# Tuning a nanobody against a death-on-curing family toxin

The target, a type II toxin-antitoxin toxin from Enterococcaceae: MIYLTEQQIVAINTMLIRRYSPKEPIELFNQNSLIMAVEQPKQAVFGKEIYPTIYDKAAILLINIVKKHPFANANKRTGFMSAHVFLKVNGYELNADQESSEQLTVKVATFIGDFEVLKSEVAHFFKKYAYLKE

The starting nanobody: QVQLQESGGGLVQPGGSLRLSCAASGTTISDGFLGWYRQAPGKERELVASILFDVFPLYAESVEGRFTISRDNVKNTLYLQMNSLKPEDTAMYYCRDEFDFSWGQGTQVTVSS

Structure prediction before any mutation:
């Protein structure tokens, strides 16, 4: 399993701001939120991973970035693109379009309720649209 | 609006080489996440190579060691250097912008005796 680093997620945020909102500041607002986003997909309790599938790992990565706002700007796009990159480096191609990806990130950003419901919906999205390339 | 234009395809003998180009507009390639894909007849599109930041390029197992992805930031162009070509490399080759999922029109590569 190949995981993204803090530096790689910062680079994704920087590139997205330059492309889509170049007048907005490029700034890490909360380093602890970024550390959590990087580390939480790896978590295990008593040797058992809390997020055992790649879809669960991609989901928690996206949710943490979108909900916990580690950056000043572009957290929704950064969250989605970080999950996309995570899937790709692990051999999964994400066959999604711009509309469905935007709908997903807005849903995550506005969601109020049980975290397990949200995580399951996001993991299902990745299971539906990602395939293993071999 | 990102626009991608592939070129450099053609007919080549086994063991030969080609260099594909993808000219990008509406995006700066140095700040982009771009990839090369291919689609052989009767098959789905598959990833060939992807370049992500300056970390390192990703390659499909079937092309590793033979193909090299690179970019020219001055020309705003993505390249795929294809060496030691095989008949199974015959496909339509596409570039893709991974940020908005847009595709180029494709360029045909045919490897035949």
């Amino acid at each position: 399993m190949i995981y993204l680093t803090e530096q790689q997620i910062v680079a994704i945020n920087t590139m997205l701001i330059r492309r889509y909102s170049p007048k907005e500041p490029i700034e890490l607002f909360n380093q602890n939120s970024l550390i959590m986003a990087v580390e939480q997909p790896k978590q295990a309790v008593f040797g058992k991973e809390i997020y055992p599938t790649i879809y669960d790992k991609a989901a928690i990565l996206l949710i943490n970035i979108v909900k916990k706002h580690p950056f000043a700007n572009a957290n929704k796009r950064t969250g989605f693109m970080s999950a996309h990159v995570f899937l790709k480096v692990n051999g999964y191609e994400l066959n999604a379009d711009q509309e469905s990806s935007e709908q997903l990130t807005v849903k995550v950003a506005t969601f109020i309720g049980d975290f397990e419901v949200l995580k399951s919906e996001v993991a299902h999205f990745f299971k539906k649209y990602a395939y293993l390339k071999e | 609006q990102v626009q991608l234009q592939e070129s450099g395809g053609g007919l080549v003998q086994p063991g030969g080489s080609l260099r594909l180009s993808c000219a990008a507009s509406g995006t700066t390639i140095s700040d982009g996440f771009l990839g090369w894909y291919r689609q052989a007849p009767g098959k789905e599109r598959e990833l060939v190579a992807s370049i992500l930041f300056d970390v390192f390029p990703l390659y499909a197992e079937s092309v590793e060691g033979r193909f090299t992805i690179s970019r020219d930031n001055v020309k705003n162009t993505l390249y795929l250097q294809m060496n030691s070509l095989k008949p199974e490399d015959t496909a339509m080759y596409y570039c893709r912008d991974e940020f908005d999922f847009s595709w180029g029109q494709g360029t045909q590569v045919t490897v035949s005796s």

The site is largely helical. It includes target Gln8 to Tyr20 and Phe80 to Val89, which mix nonpolar side chains with the basic Arg19 and Lys88, and a strand carrying Glu93.

All structures and outcomes here come from computation, not from binding measurements. Each round modifies the parent, the best design so far. Replacements are always in the binder, and both chains are numbered sequentially, without an antibody scheme.

## Round 1: Phe53Leu

Phe53 in CDR2 rests on target Ala11, Ile12 and Met15. What happens with leucine there?

Predicted binding is unchanged, and the parent stays. Leu53 keeps Ala11 and Met15 but loses Ile12, while binder Thr27 loses its hydrogen bond to target Arg19. A smaller nonpolar group apparently suffices.

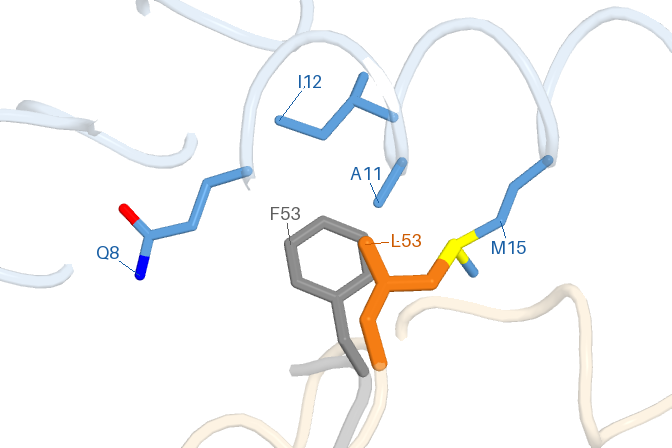
Phe53Leu beside target Ala11, Ile12 and Met15, with the old side chain gray, the new one orange and target residues blue. Throughout, dashed lines are the polar contacts of just the one model drawn; the discussion ignores those that don't recur across predictions.

## Round 2: Glu98Asp

Glu98 in CDR3 hydrogen-bonds to target His84 and forms a salt bridge with Lys88, close to the like-charged Glu93. How does a shorter acid fare?

The replacement is predicted to be neutral and is not kept. Asp98 retains the bridge and avoids Glu93 but loses the hydrogen bond, so gains and losses may cancel.

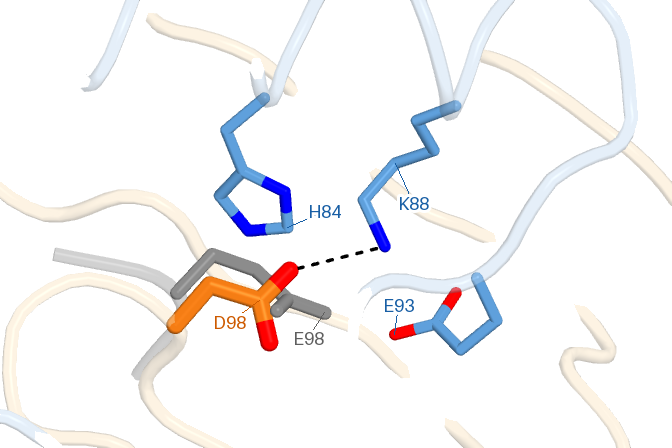
Glu98Asp with target His84, Lys88 and Glu93.

## Round 3: Leu58Phe

Leu58 in CDR2 lies against target Lys88 and Val89. What does an aromatic ring do here?

Predicted binding is reduced. No reliable pose emerges, so poor fit of the larger ring is only a guess.

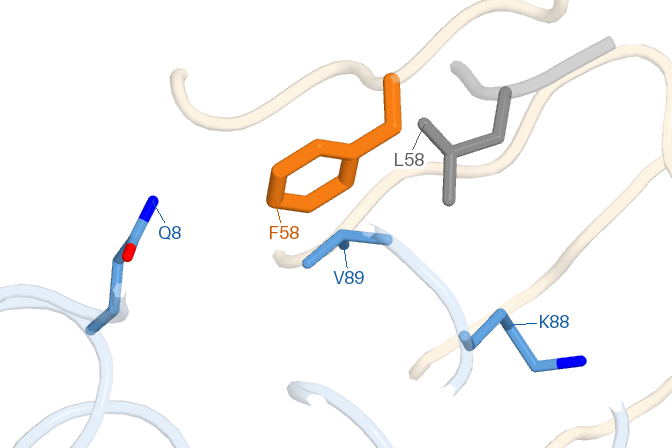
Leu58Phe near target Lys88 and Val89.

## Round 4: Arg96Leu

Arg96 in CDR3 only grazes target Glu93, Leu94 and Ala96. How does the design respond to leucine?

Predicted binding is sharply reduced, and the pose becomes uncertain. Such slight contacts do not explain this; arginine may support the loop's shape or complement nearby acids.

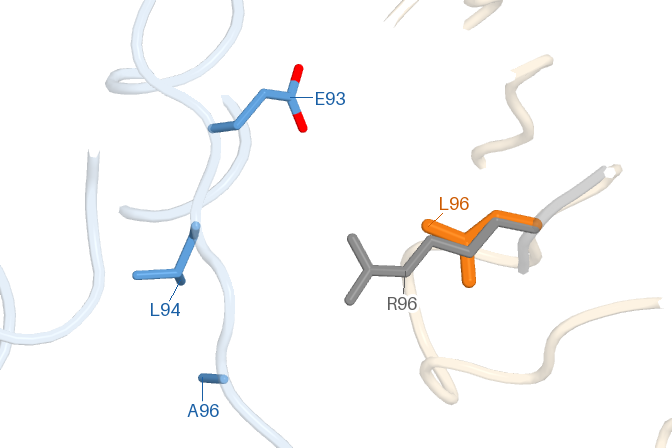
Arg96Leu, overlaid on the parent's pose, with target Glu93, Leu94 and Ala96.

## Round 5: Glu98Gln

Glu98 engages target His84 and Lys88. What if it keeps its length but loses its charge?

This is predicted to be strongly deleterious, with no dependable pose. Since aspartate is tolerated, the negative charge facing Lys88 probably matters more than length.

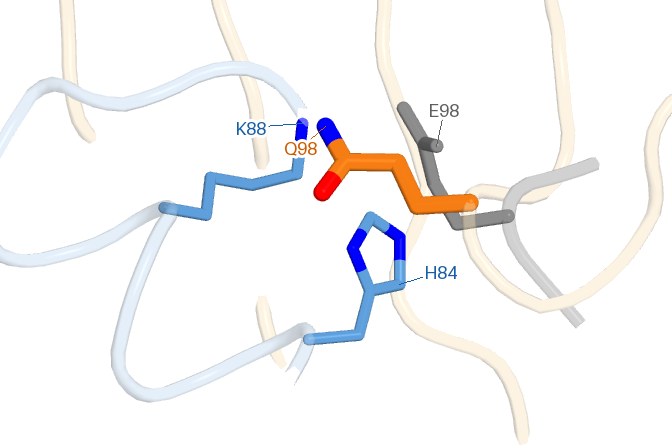
Glu98Gln, overlaid on the parent's pose, with target His84 and Lys88.

## Round 6: Asp97Trp

Binder Asp97 in CDR3 forms a salt bridge with target Arg19. What comes of a large aromatic in its place?

Predicted binding is greatly reduced, and the model cannot settle on a pose. Lost charge pairing, added bulk or both could be responsible.

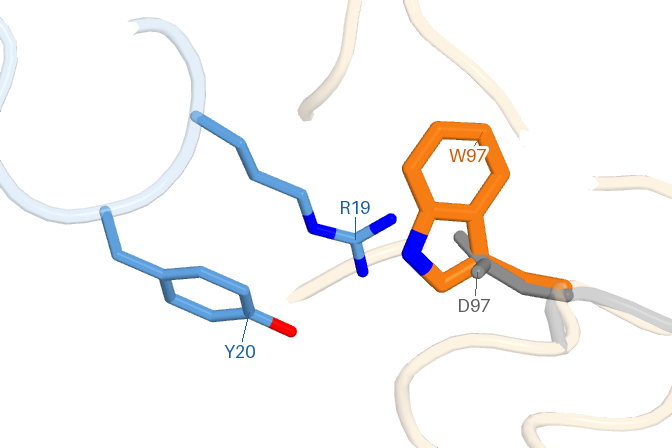
Asp97Trp, overlaid on the parent's pose, with target Arg19 and Tyr20.

## Round 7: Phe99Glu + Phe101Val

In CDR3, Phe99 contacts target Met15, Leu16, Arg19 and Met81, while Phe101 contacts target Phe80, His84, Ala96 and Asp97. What follows when both rings go?

The pair is predicted to be highly deleterious and yields no trustworthy pose. A charge among nonpolar neighbors and a smaller side chain could each cost packing.

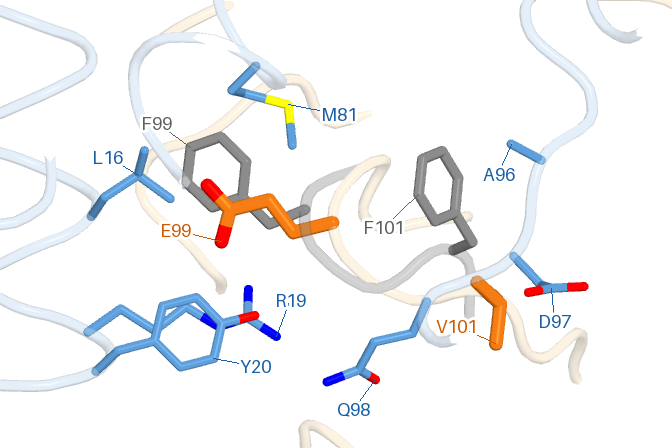
Phe99Glu + Phe101Val, overlaid on the parent's pose, with target Leu16, Arg19, Met81 and Ala96.

## Round 8: Thr27Phe + Phe33Lys

In CDR1, Thr27 hydrogen-bonds to target Arg19, and Phe33 sits against target Met81, His84, Val85 and Lys88. How do these two replacements fare?

Predicted binding is much reduced, leaving the pose unresolved. Phe27 lacks the hydroxyl and Lys33 could be repelled by Lys88, but their effects cannot be separated.

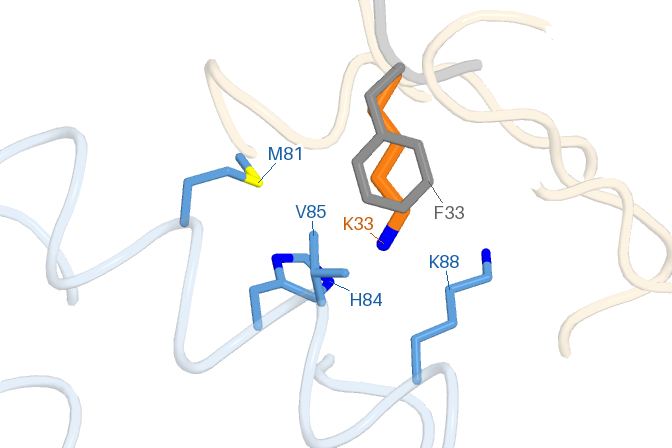
Phe33Lys with target Met81, His84, Val85 and Lys88.

## Round 9: Asp97Glu + Phe99Ile

Binder Asp97 pairs with target Arg19, and Phe99 lies on target Met15, Leu16, Arg19 and Met81. What if charge and nonpolar character are preserved while shapes change?

The combination is predicted to be deleterious, without a reliable pose. Geometry seems to matter at one or both positions.

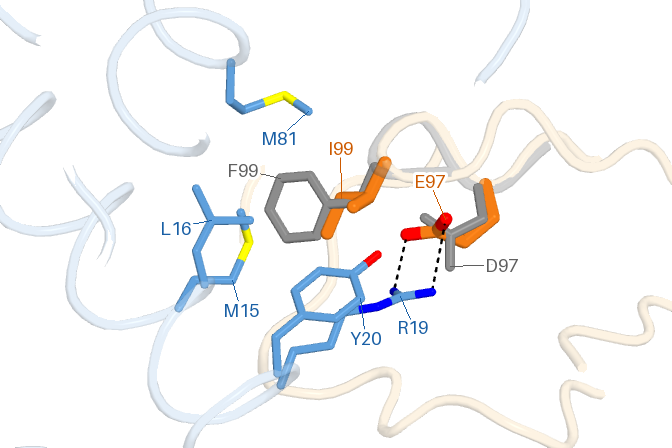
Asp97Glu + Phe99Ile with target Met15, Leu16, Arg19 and Met81.

## Round 10: Phe99Met + Phe101Tyr

Phe99 and Phe101 cover the patches around target Met15 and Phe80, respectively. How do a flexible chain and a hydroxylated ring compare?

Predicted binding is reduced, and the placement is uncertain. Either replacement might disturb the nonpolar packing.

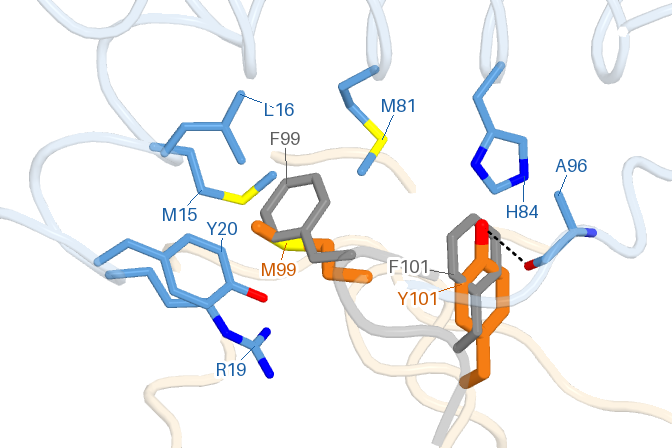
Phe99Met + Phe101Tyr with target Met15, Leu16, Met81 and His84.

## Round 11: Val55Asp + Glu98Asp

Val55 in CDR2 touches target Gln8, and Glu98 engages target His84 and Lys88. What is the effect of aspartate at both?

Predicted binding is improved, making this the new parent. Asp55 has no steady target contact, while Asp98 holds both His84 and Lys88, away from Glu93. Binder Phe99 gains a backbone hydrogen bond to target Tyr20. Glu98Asp alone is neutral, so the gain probably needs Asp55, by itself or in combination.

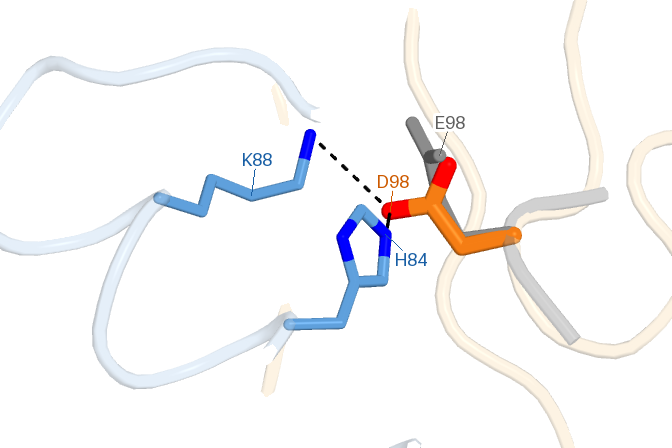
Glu98Asp with target His84 and Lys88.

## Round 12: Phe101Tyr

Phe101 now contacts target Phe80, Ala96, Asp97 and Gln98. What does one added hydroxyl do?

The replacement is predicted to be deleterious. Tyr101 hydrogen-bonds to target Ser101 but leaves Phe80 and Ala96, suggesting that the bond does not repay the lost packing.

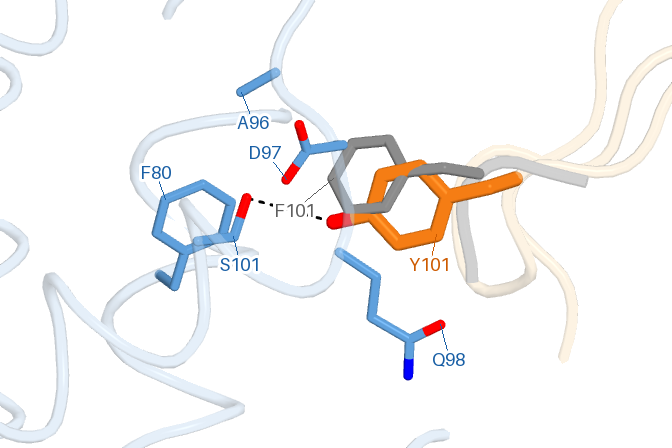
Phe101Tyr with target Phe80, Ala96, Asp97, Gln98 and Ser101.

## Round 13: Gly32Ser

Gly32 in CDR1 hardly reaches target Met15 and Arg19. How does a small polar side chain fare?

It is predicted to be beneficial and is carried forward. Ser32 hydrogen-bonds to Arg19, a plausible source of the gain; it may also stiffen the loop.

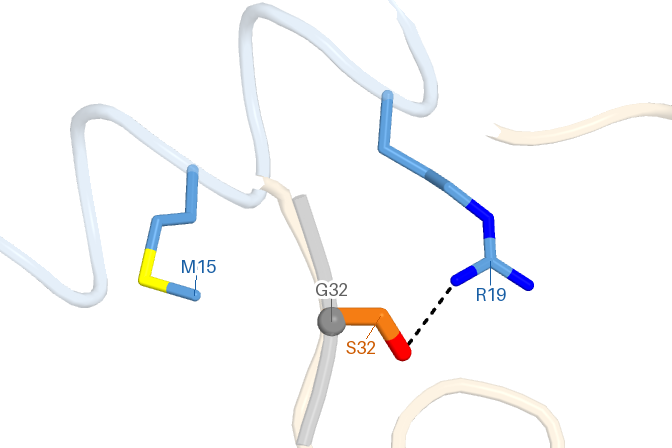
Gly32Ser with target Met15 and Arg19.

## Round 14: Phe56Leu + Phe101Tyr

Phe56 in CDR2 rests on target Val89, and Phe101 on target Phe80, Ala96, Asp97 and Gln98. What do these replacements do together?

Predicted binding is unchanged, so the parent stands. Leu56 only brushes target Gln8 and Val89, and Tyr101 repeats its earlier trade. The contacts do not explain why no penalty appears; Leu56 or the inherited Ser32 may compensate.

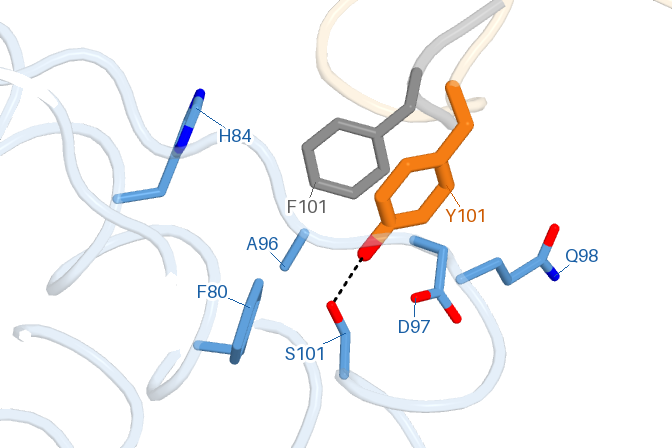
Phe101Tyr with target Phe80, Ala96, Gln98 and Ser101.

## Round 15: Phe33Ile

Phe33 now lies against target Ile12, Met15 and Val85. What happens with a smaller, branched side chain?

Predicted binding is improved, and this becomes the parent. Ile33 just skims Val85, but binder Asp100 gains packing and a hydrogen bond with target Tyr20. Removing bulk may let CDR3 seat better.

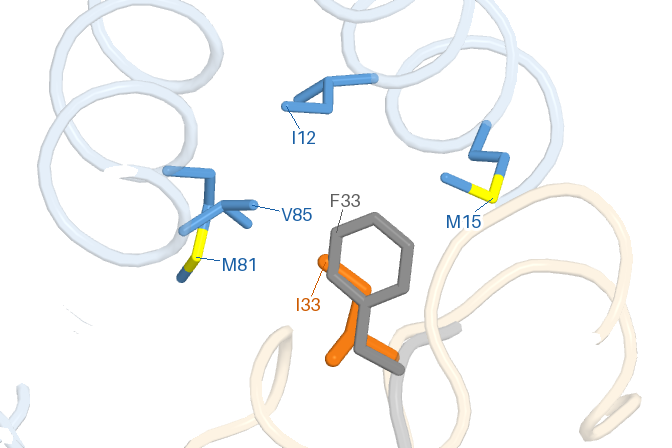
Phe33Ile with target Ile12, Met15, Met81 and Val85.

## Round 16: Asp100Pro + Phe101Met

Asp100 forms a salt bridge with target Arg19 and hydrogen bonds with Tyr20. Phe101 contacts target Phe80, Met81, Asp97, Gln98 and Ser101. How do proline and methionine compare?

They are predicted to be strongly deleterious. Pro100 keeps only packing against Tyr20, and Met101 merely grazes target Asn95. Both losses probably contribute, though neither is isolated.

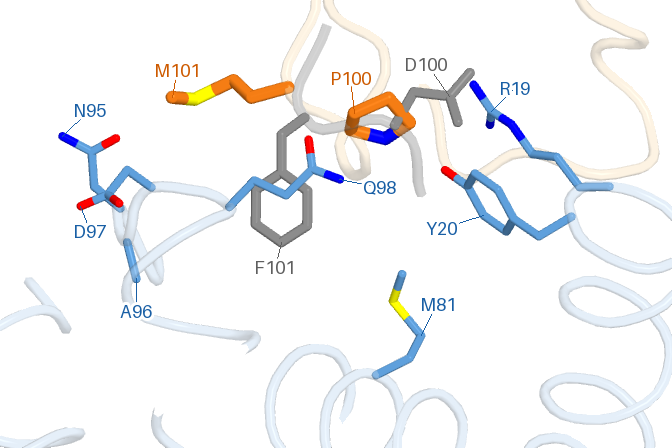
Asp100Pro + Phe101Met with target Arg19, Tyr20, Met81 and Asn95.

## Round 17: Ser50Trp

Ser50 in CDR2 makes only faint contact with target Lys88. What does tryptophan do there?

Predicted binding is reduced. Trp50 reaches target Val85, Lys88 and Val89, but binder Asp100 loses its backbone bond to target Tyr20, and Phe101 leaves target Met81. The bulk may shift CDR3 out of position.

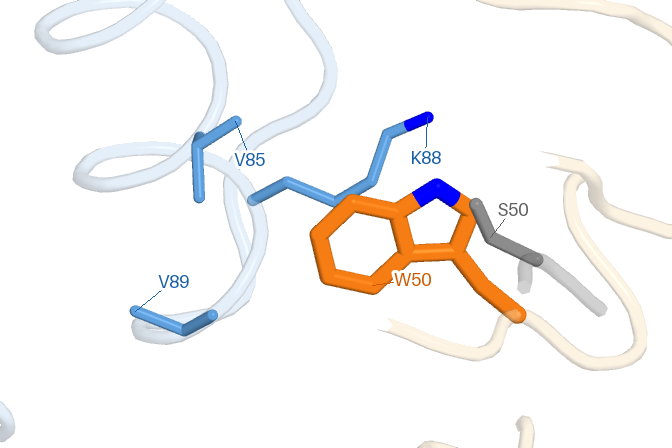
Ser50Trp with target Val85, Lys88 and Val89.

## Round 18: Leu58Ile + Asp98Glu

Leu58 contacts target Lys88 and Val89, while Asp98 holds target His84 and Lys88. What follows from an isomer and a longer acid?

Predicted binding is greatly reduced. Both positions keep their partners, but Glu98 again approaches target Glu93, and binder Asp100 loses target Tyr20. Repulsion or a shifted loop could be the cause, though neither replacement can be singled out.

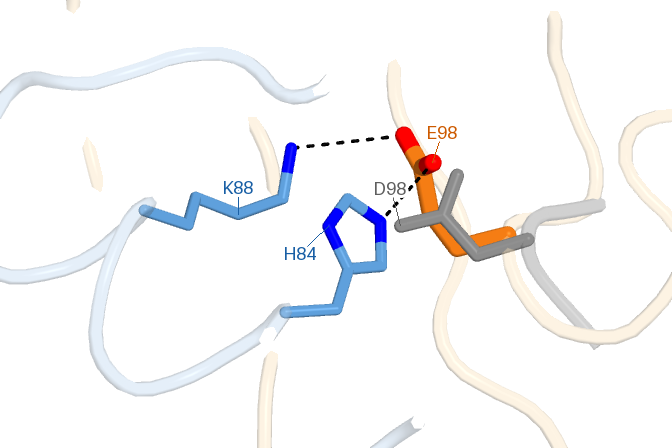
Asp98Glu with target His84 and Lys88.

## What this target wants

The best design comes from round 15 and carries Gly32Ser + Phe33Ile + Val55Asp + Glu98Asp. Its predicted binding is much improved over the start, and its interface is confidently modelled.

Its sequence: QVQLQESGGGLVQPGGSLRLSCAASGTTISDSILGWYRQAPGKERELVASILFDDFPLYAESVEGRFTISRDNVKNTLYLQMNSLKPEDTAMYYCRDDFDFSWGQGTQVTVSS

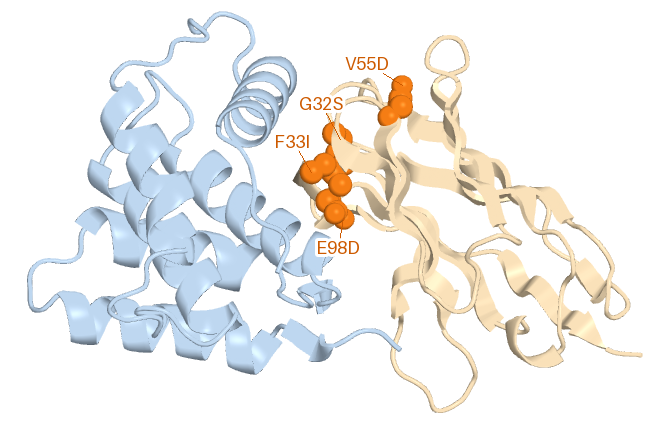
The final complex, with the target pale blue, the binder pale orange and side chains that differ from the start as orange spheres.

The predictions favor a CDR3 combining acids with aromatic rings. Binder Asp97 and Asp100 pair with target Arg19, and Asp100 also bonds to Tyr20. Position 98 needs an acid facing target Lys88, with aspartate staying clear of Glu93. Binder Phe99 covers target Met15, Leu16, Tyr20 and Met81, while Phe101 covers Phe80 and Met81.

Around this core, the models favor nonpolar side chains at binder position 53, against the helix bearing target Ala11, and leucine at 58, against target Val89. Binder Thr27 and Tyr37 supply hydrogen bonds. Ser32, Ile33 and Asp55 lack prominent contacts in the final model, so any help they give may be indirect.

The predictions disfavor neutralizing binder position 98, replacing Arg96 with leucine, adding bulk at 50, 58 or 97, and giving up the CDR3 rings. Extra contacts at one position are a poor bargain if they loosen the modelled hold elsewhere.